Single-residue edits in an antibody Fv designed against cysteine-rich DPF motif domain-containing protein 1

The target was cysteine-rich DPF motif domain-containing protein 1 from Apocrita.

Target sequence: MTPRSGGTFACSFCSLKEHYDYKGTRPPFARQLVYLEECYVMKDPFSLPSRGEVLVLGGDCSTCGHAVCLGCSIFYTKRFCPKCASSNMHNLPNKLHGKISKLSTKQADF

Starting Fv, numbered sequentially along each chain: VH: EVQLLESGGGLVQPGGSLRLSCAASGFTSSNLYDSWVRQAPGKGLEWVSAIYFVNGKTYYADSVKGRFTISRDNSKNTLYLQMNSLRAEDTAVYYCARSASSYGTALDLWGRGTLVTVSS VL: QSVLTQPPSVSAAPGQKVTISCSGSSSLSGDYKVSWYQQLPGTAPKLLIYDNNKRASGIPDRFSGSKSGTSATLGITGLQTGDEADYYCGTYDYSKDVHVFGGGTKLTVL

The two are predicted to dock like this:
């Protein structure tokens, strides 16, 4: 069984919308990579095809399940969207609290 | 239909500064790579600068490095070009253009351009 | 330094076929992709061809592209007076992470 999981990635918290080639932890076109979570991954069109370079677009929020890009999320053992990071702030290191606040302000504009 | 609209062009003296904006109206299916391309009067196209949406990495032609700065406000879907220390050879129509992943590295959408004139 | 070389002008009568060449040894090496742009008088450029030979959406099939080695060709058949424009080839130079354009070719339809 080798289902192709390509499709459209749309961040739930900003305007990023792109095609992705693979969702998972082990992209078959970049076998040296193993991610800590399932990621939405695309081949980098600005890299030579022979190099097999990839872009990670984002992942799913571990709490609410919404798709979220790297720029709109926090990763600390798991991925959190702005809402879920704010709701879970007391369980996240203090050093991340400033970034979470900035993400929440940004999300309110969206 | 998506449209790109440049603004901020005008007449400026050498050594002066201008800030160009490029606003996108309508829905966009991609914002992976945005660029500025310029065309001096009667001349060909010259790529100036680009910004990669996913990681914010910026690129500049050698002719503008250190003088021009590209940036993007993703919440407003707006591209900027800050141009400092302007020279006569920077006189051109400045287009914003973008690349969607479905078109590879090609620039599939262009604005109408804004004229920058650098003259004493 | 990356250079794409085009003839400065070409001409042909309505209904005829014309080709426009684009040469670039280092800028069009094996895996590099060529795009072609049309600039009608007084307007912005428009994408015609991407990935060497694929037509952009809405481009009639009388426009075609090909690439062989470090040379590329735009073909236009059934010339119309409305095809009179400047035509540019372009590529993304993966080694320098810049776009490169040819000098342009003025097509006159006589």
């Amino acid at each position: 069984m080798t289902p192709r999981s390509g499709g459209t990635f749309a961040c739930s918290f900003c305007s990023l919308k792109e095609h992705y080639d693979y969702k998972g932890t082990r992209p078959p076109f970049a076998r040296q990579l193993v991610y800590l979570e399932e990621c939405y991954v695309m081949k980098d069109p600005f890299s030579l095809p022979s190099r097999g370079e990839v872009l990670v677009l984002g992942g799913d929020c571990s709490t609410c399940g919404h798709a979220v890009c790297l720029g709109c999320s926090i990763f600390y053992t798991k991925r959190f969207c702005p809402k879920c990071a704010s709701s879970n702030m007391h369980n996240l290191p203090n050093k991340l609290h400033g970034k979470i606040s900035k993400l929440s302000t940004k999300q309110a504009d969206f | 239909e998506v449209q790109l609209l440049e603004s901020g062009g005008g007449l400026v003296q050498p050594g002066g500064s201008l800030r160009l904006s490029c606003a996108a109206s309508g829905f966009t299916s991609s914002n992976l790579y945005d660029s500025w391309v310029r065309q001096a009067p009667g001349k060909g196209l010259e790529w100036v600068s680009a910004i990669y949406f996913v990681n914010g990495k910026t690129y500049y032609a050698d002719s503008v490095k250190g003088r021009f700065t590209i940036s993007r406000d993703n919440s407003k879907n707006t591209l900027y070009l800050q141009m400092n220390s302007l020279r006569a050879e920077d006189t051109a129509v400045y287009y914003c253009a973008r690349s969607a992943s479905s078109y590879g590295t090609a620039l599939d959408l262009w604005g109408r351009g804004t004229l920058v004139t650098v003259s004493s | 330094q990356s250079v794409l070389t085009q003839p400065p002008s070409v001409s042909a009568a309505p209904g005829q076929k014309v080709t426009i060449s684009c040469s670039g040894s280092s800028s069009l090496s094996g895996d590099y992709k060529v795009s072609w742009y049309q600039q009608l008088p007084g307007t912005a450029p428009k994408l015609l061809i991407y990935d060497n030979n694929k037509r952009a959406s809405g481009i009639p099939d009388r426009f075609s592209g090909s690439k062989s080695g470090t040379s590329a060709t735009l073909g236009i058949t059934g010339l119309q007076t409305g095809d009179e424009a400047d035509y540019y080839c372009g590529t993304y130079d993966y080694s320098k992470d810049v776009h490169v354009f040819g000098g342009g070719t003025k097509l006159t339809v006589l």

Every structure was predicted, and each effect reflects a computed interface score rather than a measurement.

The first mutant carried heavy-chain Ser30Arg in CDR-H1, where the serine formed a hydrogen bond with target Glu18. By the score it was comparable to the starting Fv, which remained the working design. The arginine only grazed target Lys17 and Glu18, which suggested that the serine's hydrogen bond was dispensable.

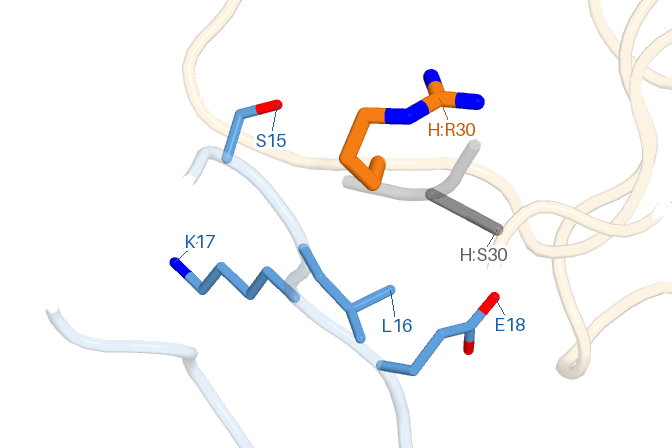
Heavy-chain Ser30Arg is shown with target Ser15, Leu16, Lys17 and Glu18, with the old side chain in gray, the new one in orange and the target residues in blue. The close-ups each come from a single predicted structure, whose polar contacts are dashed; the text goes by what most predictions agree on, which may be fewer bonds.

Light-chain His99Trp replaced a CDR-L3 histidine that lay in marginal contact with target Phe46. The calculation showed no clear preference, and the edit was set aside. The tryptophan made no consistent contact with the target, so its larger ring apparently went unused. Heavy-chain Ser30 lost its hydrogen bond to target Glu18, again without evident cost.

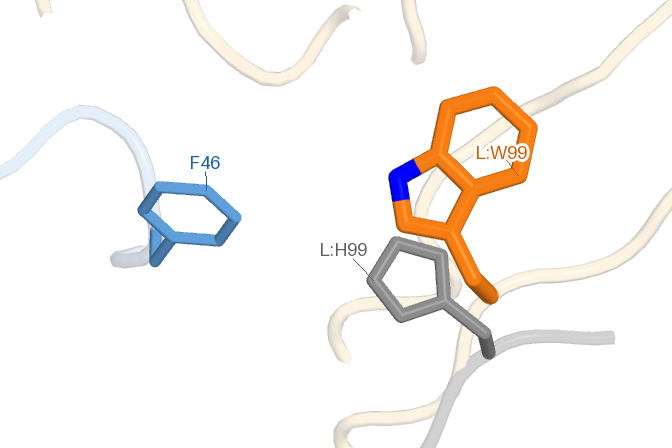
Light-chain His99Trp is shown with target Phe46.

In CDR-H2, heavy-chain Phe53His changed a residue that rested against target Leu16. This mutant scored about level with the working design and was not kept. Histidine preserved the Leu16 contact, and heavy-chain framework residue Asn74 gained one with target Cys14. A smaller, more polar ring seemed adequate here.

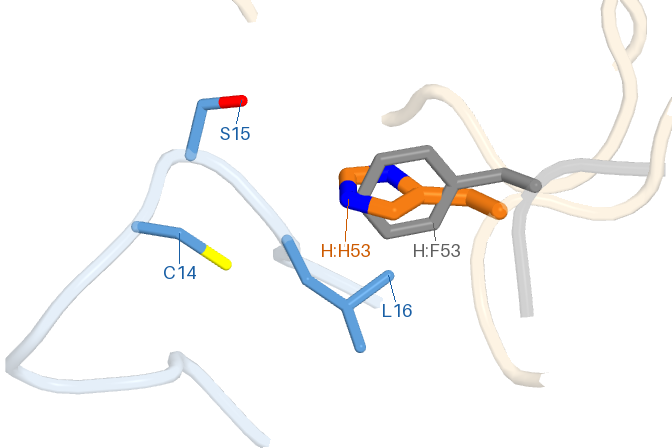
Heavy-chain Phe53His is shown with target Cys14, Ser15 and Leu16.

Heavy-chain Phe53Arg put a flexible, positively charged side chain in place of the same ring beside target Leu16. The score was essentially unchanged, and phenylalanine stayed. The arginine lay against Leu16, probably through its aliphatic stem, and added a hydrogen bond to target Ser15 that brought no net benefit.

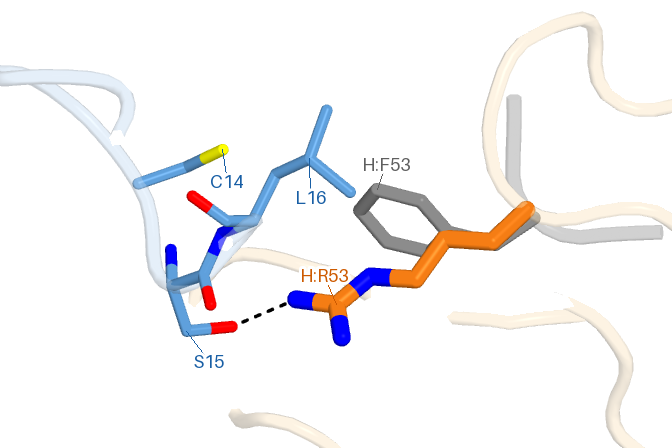
Heavy-chain Phe53Arg is shown with target Cys14, Ser15 and Leu16.

Heavy-chain Ser99Thr added a methyl group to a CDR-H3 residue that only brushed target Phe46. The mutant was superior by the score and became the working design. Threonine packed against the Phe46 ring, suggesting that the methyl filled a small gap beside this hydrophobic side chain.

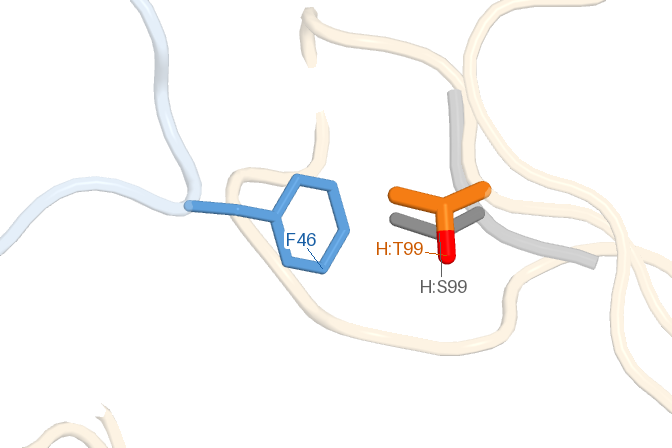
Heavy-chain Ser99Thr is shown with target Phe46.

Heavy-chain Thr99Leu then exchanged that threonine on target Phe46 for a longer, wholly nonpolar residue. The calculation disfavored the edit, and it was dropped. Leucine still contacted Phe46, but heavy-chain Tyr52 no longer packed against target Asp44. Leucine's shape may have suited the site less well, although the contacts did not establish a cause.

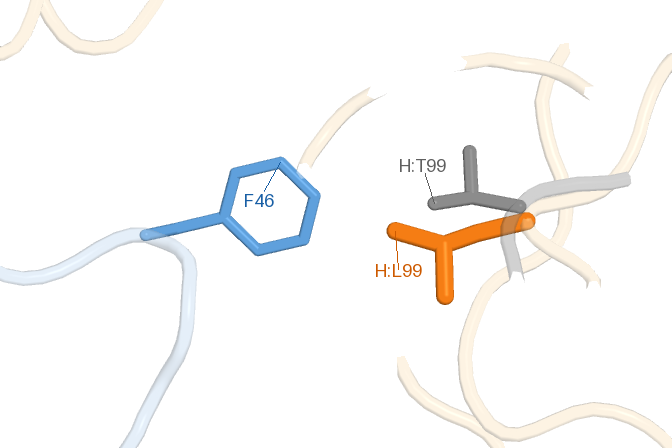
Heavy-chain Thr99Leu is shown with target Phe46.

With heavy-chain Thr99Tyr, an aromatic ring replaced the threonine next to target Phe46. The mutant was neither favored nor disfavored, so threonine was retained. Tyrosine reached both Pro45 and Phe46 of the target, and heavy-chain Leu32 gained contact with target Leu55. Packing was lost between heavy-chain Tyr52 and target Asp44, and between light-chain Asp31 and target Pro49. These changes may have offset one another, and the tolerance of tyrosine argued against size alone as leucine's problem.

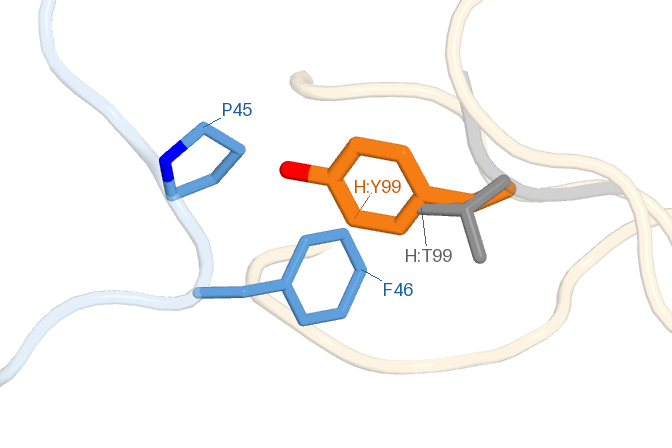
Heavy-chain Thr99Tyr is shown with target Pro45 and Phe46.

Further along CDR-H3, heavy-chain Ser101Thr altered a serine that was hydrogen-bonded to target Glu18. By the score this mutant was inferior to the working design, which kept its serine. Threonine maintained the bond and packed against target Glu18 and Met42, while light-chain Tyr32 gained contact with target Leu48. Heavy-chain Tyr52 lost its packing with target Asp44, but that had been tolerated in Thr99Tyr. The contacts therefore offered no clear explanation.

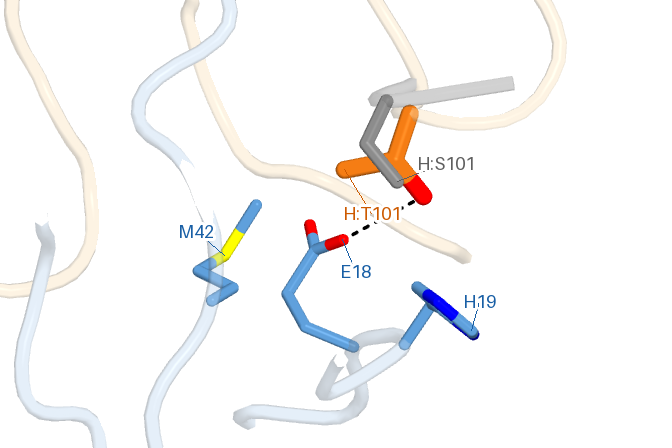
Heavy-chain Ser101Thr is shown with target Glu18, His19 and Met42.

Light-chain Tyr92Lys replaced a CDR-L3 tyrosine that lay against target Phe46. The calculation strongly disfavored this mutant, and it was discarded. The complex could not be modelled reliably, so no new contacts could be assigned. Exchanging an aromatic neighbor of Phe46 for a charged one plausibly disrupted the nonpolar surroundings of that ring.

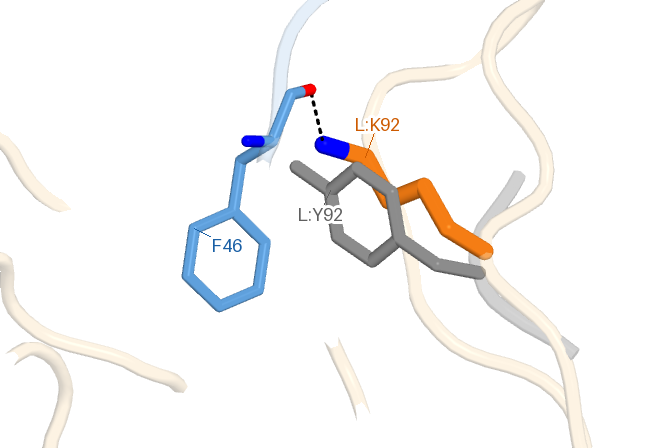
Light-chain Tyr92Lys is shown with target Phe46.

Heavy-chain Thr105Phe enlarged a CDR-H3 residue that also contacted target Phe46. The result was far inferior by the score, and threonine stayed. Here too the prediction gave no dependable arrangement of Fv and target. One possible reason was that the new ring competed for the space occupied by Phe46.

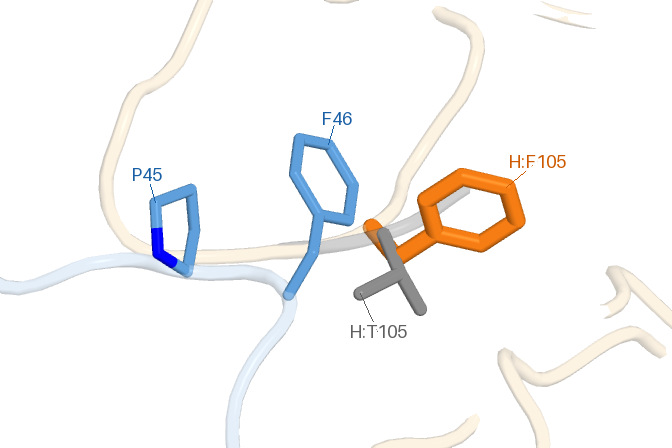
Heavy-chain Thr105Phe is shown with target Pro45 and Phe46.

In CDR-H1, heavy-chain Leu32Phe changed a leucine that touched target Met42 and Pro45. The score moved little, and the edit was not adopted. Phenylalanine kept both contacts and extended to target Glu18, Phe46 and Leu55. This largely nonpolar patch appeared to accept either hydrophobic residue without rewarding broader coverage.

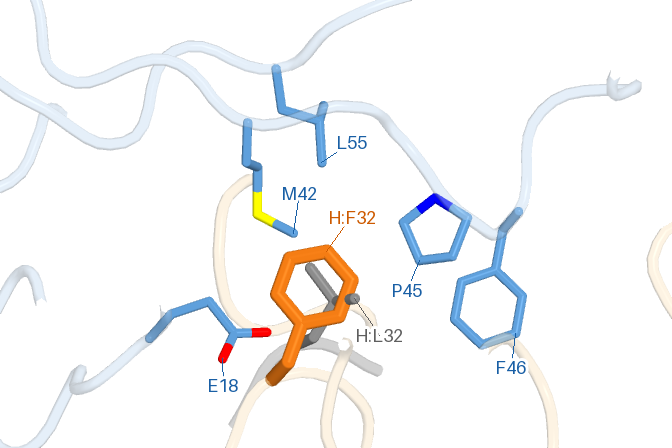
Heavy-chain Leu32Phe is shown with target Glu18, Met42, Pro45, Phe46 and Leu55.

Light-chain Tyr94Arg replaced a CDR-L3 tyrosine that stretched along target Phe46, Ser47 and Leu48. It was disfavored by the calculation and left out. Arginine touched the same residues and formed a hydrogen bond to the Phe46 backbone, while light-chain Asp31 lost contact with target Pro49. A flat aromatic ring probably matched this mostly hydrophobic stretch better than a flexible, charged chain did.

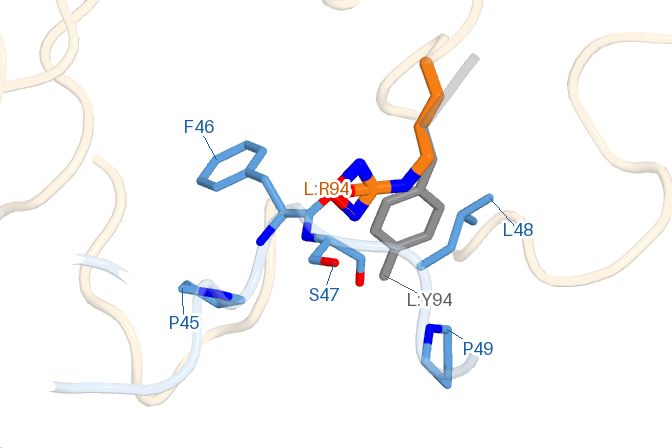
Light-chain Tyr94Arg is shown with target Pro45, Phe46, Ser47, Leu48 and Pro49.

Heavy-chain Tyr33Arg made the same substitution in CDR-H1, at a tyrosine that bordered target Phe46. The calculation favored this mutant, and Arg33 joined Thr99 in the heavy chain of the working design. Arginine likewise packed against Phe46. A cation–π interaction with the ring was one possibility, but the unchanged contacts did not themselves explain the gain.

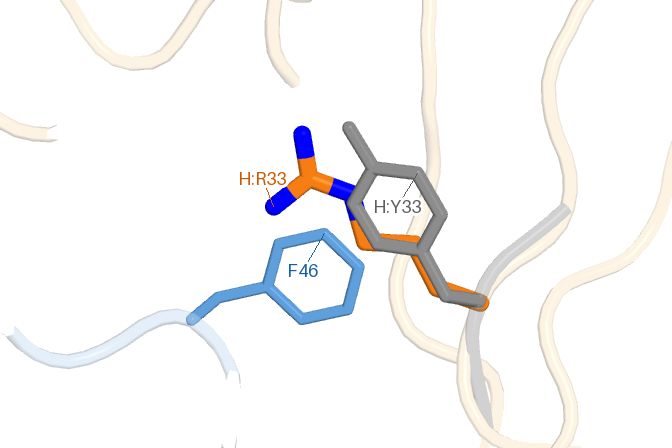
Heavy-chain Tyr33Arg is shown with target Phe46.

Heavy-chain Phe53Glu introduced a negative charge where the phenylalanine now touched target Ser15 and Leu16. Mutant and working design were about equal by the score, and the edit was not carried forward. Glutamate kept only the Leu16 contact. Together with the arginine result, this implied that charge mattered little at this position.

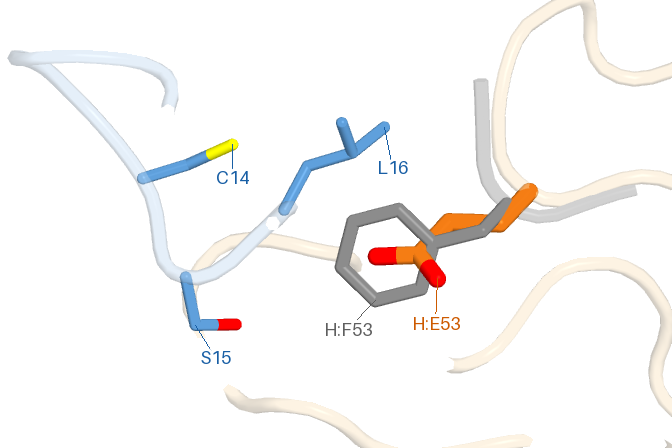
Heavy-chain Phe53Glu is shown with target Cys14, Ser15 and Leu16.

The adjacent CDR-H2 edit, heavy-chain Tyr52His, replaced a tyrosine that hydrogen-bonded to target Asp44 and packed against Asp44, Phe46 and Leu55. This mutant proved inferior by the score, so tyrosine remained. Histidine retained only the Leu55 contact. It was probably too short to reach the carboxylate while also covering the hydrophobic surface.

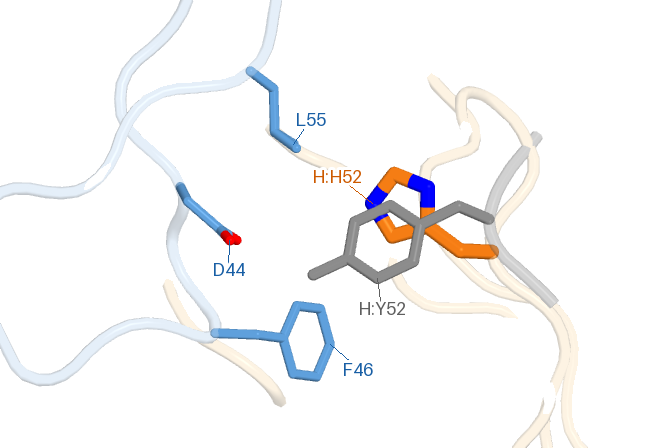
Heavy-chain Tyr52His is shown with target Asp44, Phe46 and Leu55.

Heavy-chain Phe53Ile substituted a branched aliphatic side chain for the ring on target Ser15 and Leu16. By the score the mutant was superior, and it became the working design. Isoleucine contacted Leu16, and the new interactions arose elsewhere in the heavy chain: Leu32 packed against target Glu18, Val54 met target Leu55, and framework Arg72 hydrogen-bonded to target Ser15. Because every residue tried at this position touched Leu16, the gain more likely came from isoleucine's compact shape letting other residues settle against the target.

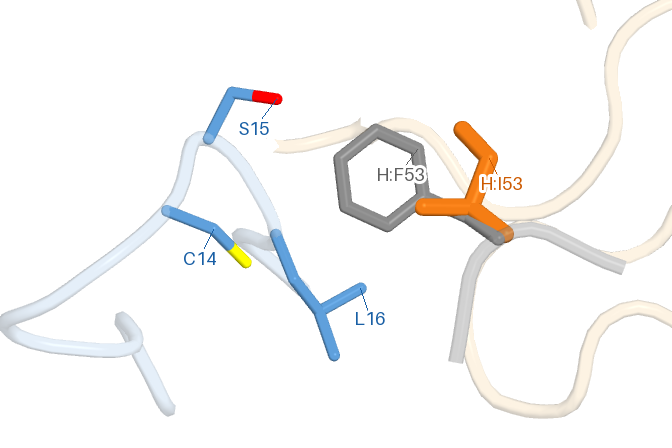
Heavy-chain Phe53Ile is shown with target Cys14, Ser15 and Leu16.

The best design overall combined heavy-chain Tyr33Arg, Phe53Ile and Ser99Thr with an unchanged light chain. It was far superior to the starting Fv by the score, and its interface was predicted with confidence.

Final sequence: VH: EVQLLESGGGLVQPGGSLRLSCAASGFTSSNLRDSWVRQAPGKGLEWVSAIYIVNGKTYYADSVKGRFTISRDNSKNTLYLQMNSLRAEDTAVYYCARTASSYGTALDLWGRGTLVTVSS VL: QSVLTQPPSVSAAPGQKVTISCSGSSSLSGDYKVSWYQQLPGTAPKLLIYDNNKRASGIPDRFSGSKSGTSATLGITGLQTGDEADYYCGTYDYSKDVHVFGGGTKLTVL

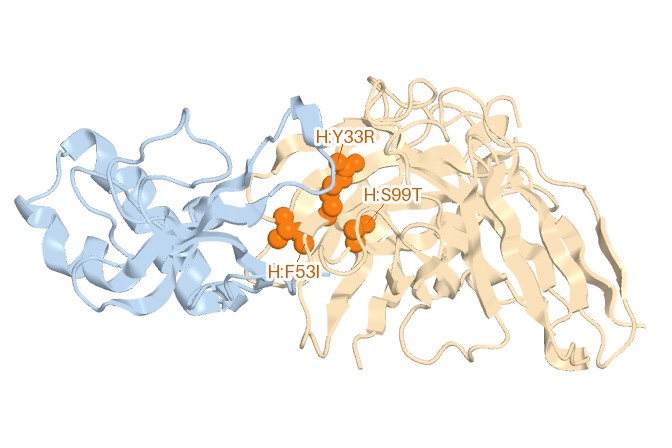
The whole final complex is shown with the target in pale blue, the Fv in pale orange and the side chains that differ from the start as orange spheres.

Taken together, the predictions favored a binder that surrounded target Phe46 with tyrosines at light-chain positions 92 and 94 and heavy-chain position 52, compact threonines at heavy-chain positions 99 and 105, and arginine at heavy-chain position 33. Heavy-chain Tyr52 also supplied a hydrogen bond to target Asp44. Elsewhere in the heavy chain, they favored isoleucine at position 53 against target Leu16 and serine at position 101 bonded to target Glu18, and accepted leucine or phenylalanine at position 32 over target Met42 and Pro45. They weighed most heavily against lysine at light-chain position 92 and phenylalanine at heavy-chain position 105, and also against light-chain Arg94 and heavy-chain His52, Leu99 and Thr101. Added contacts or hydrogen bonds were not in themselves enough to improve predicted binding.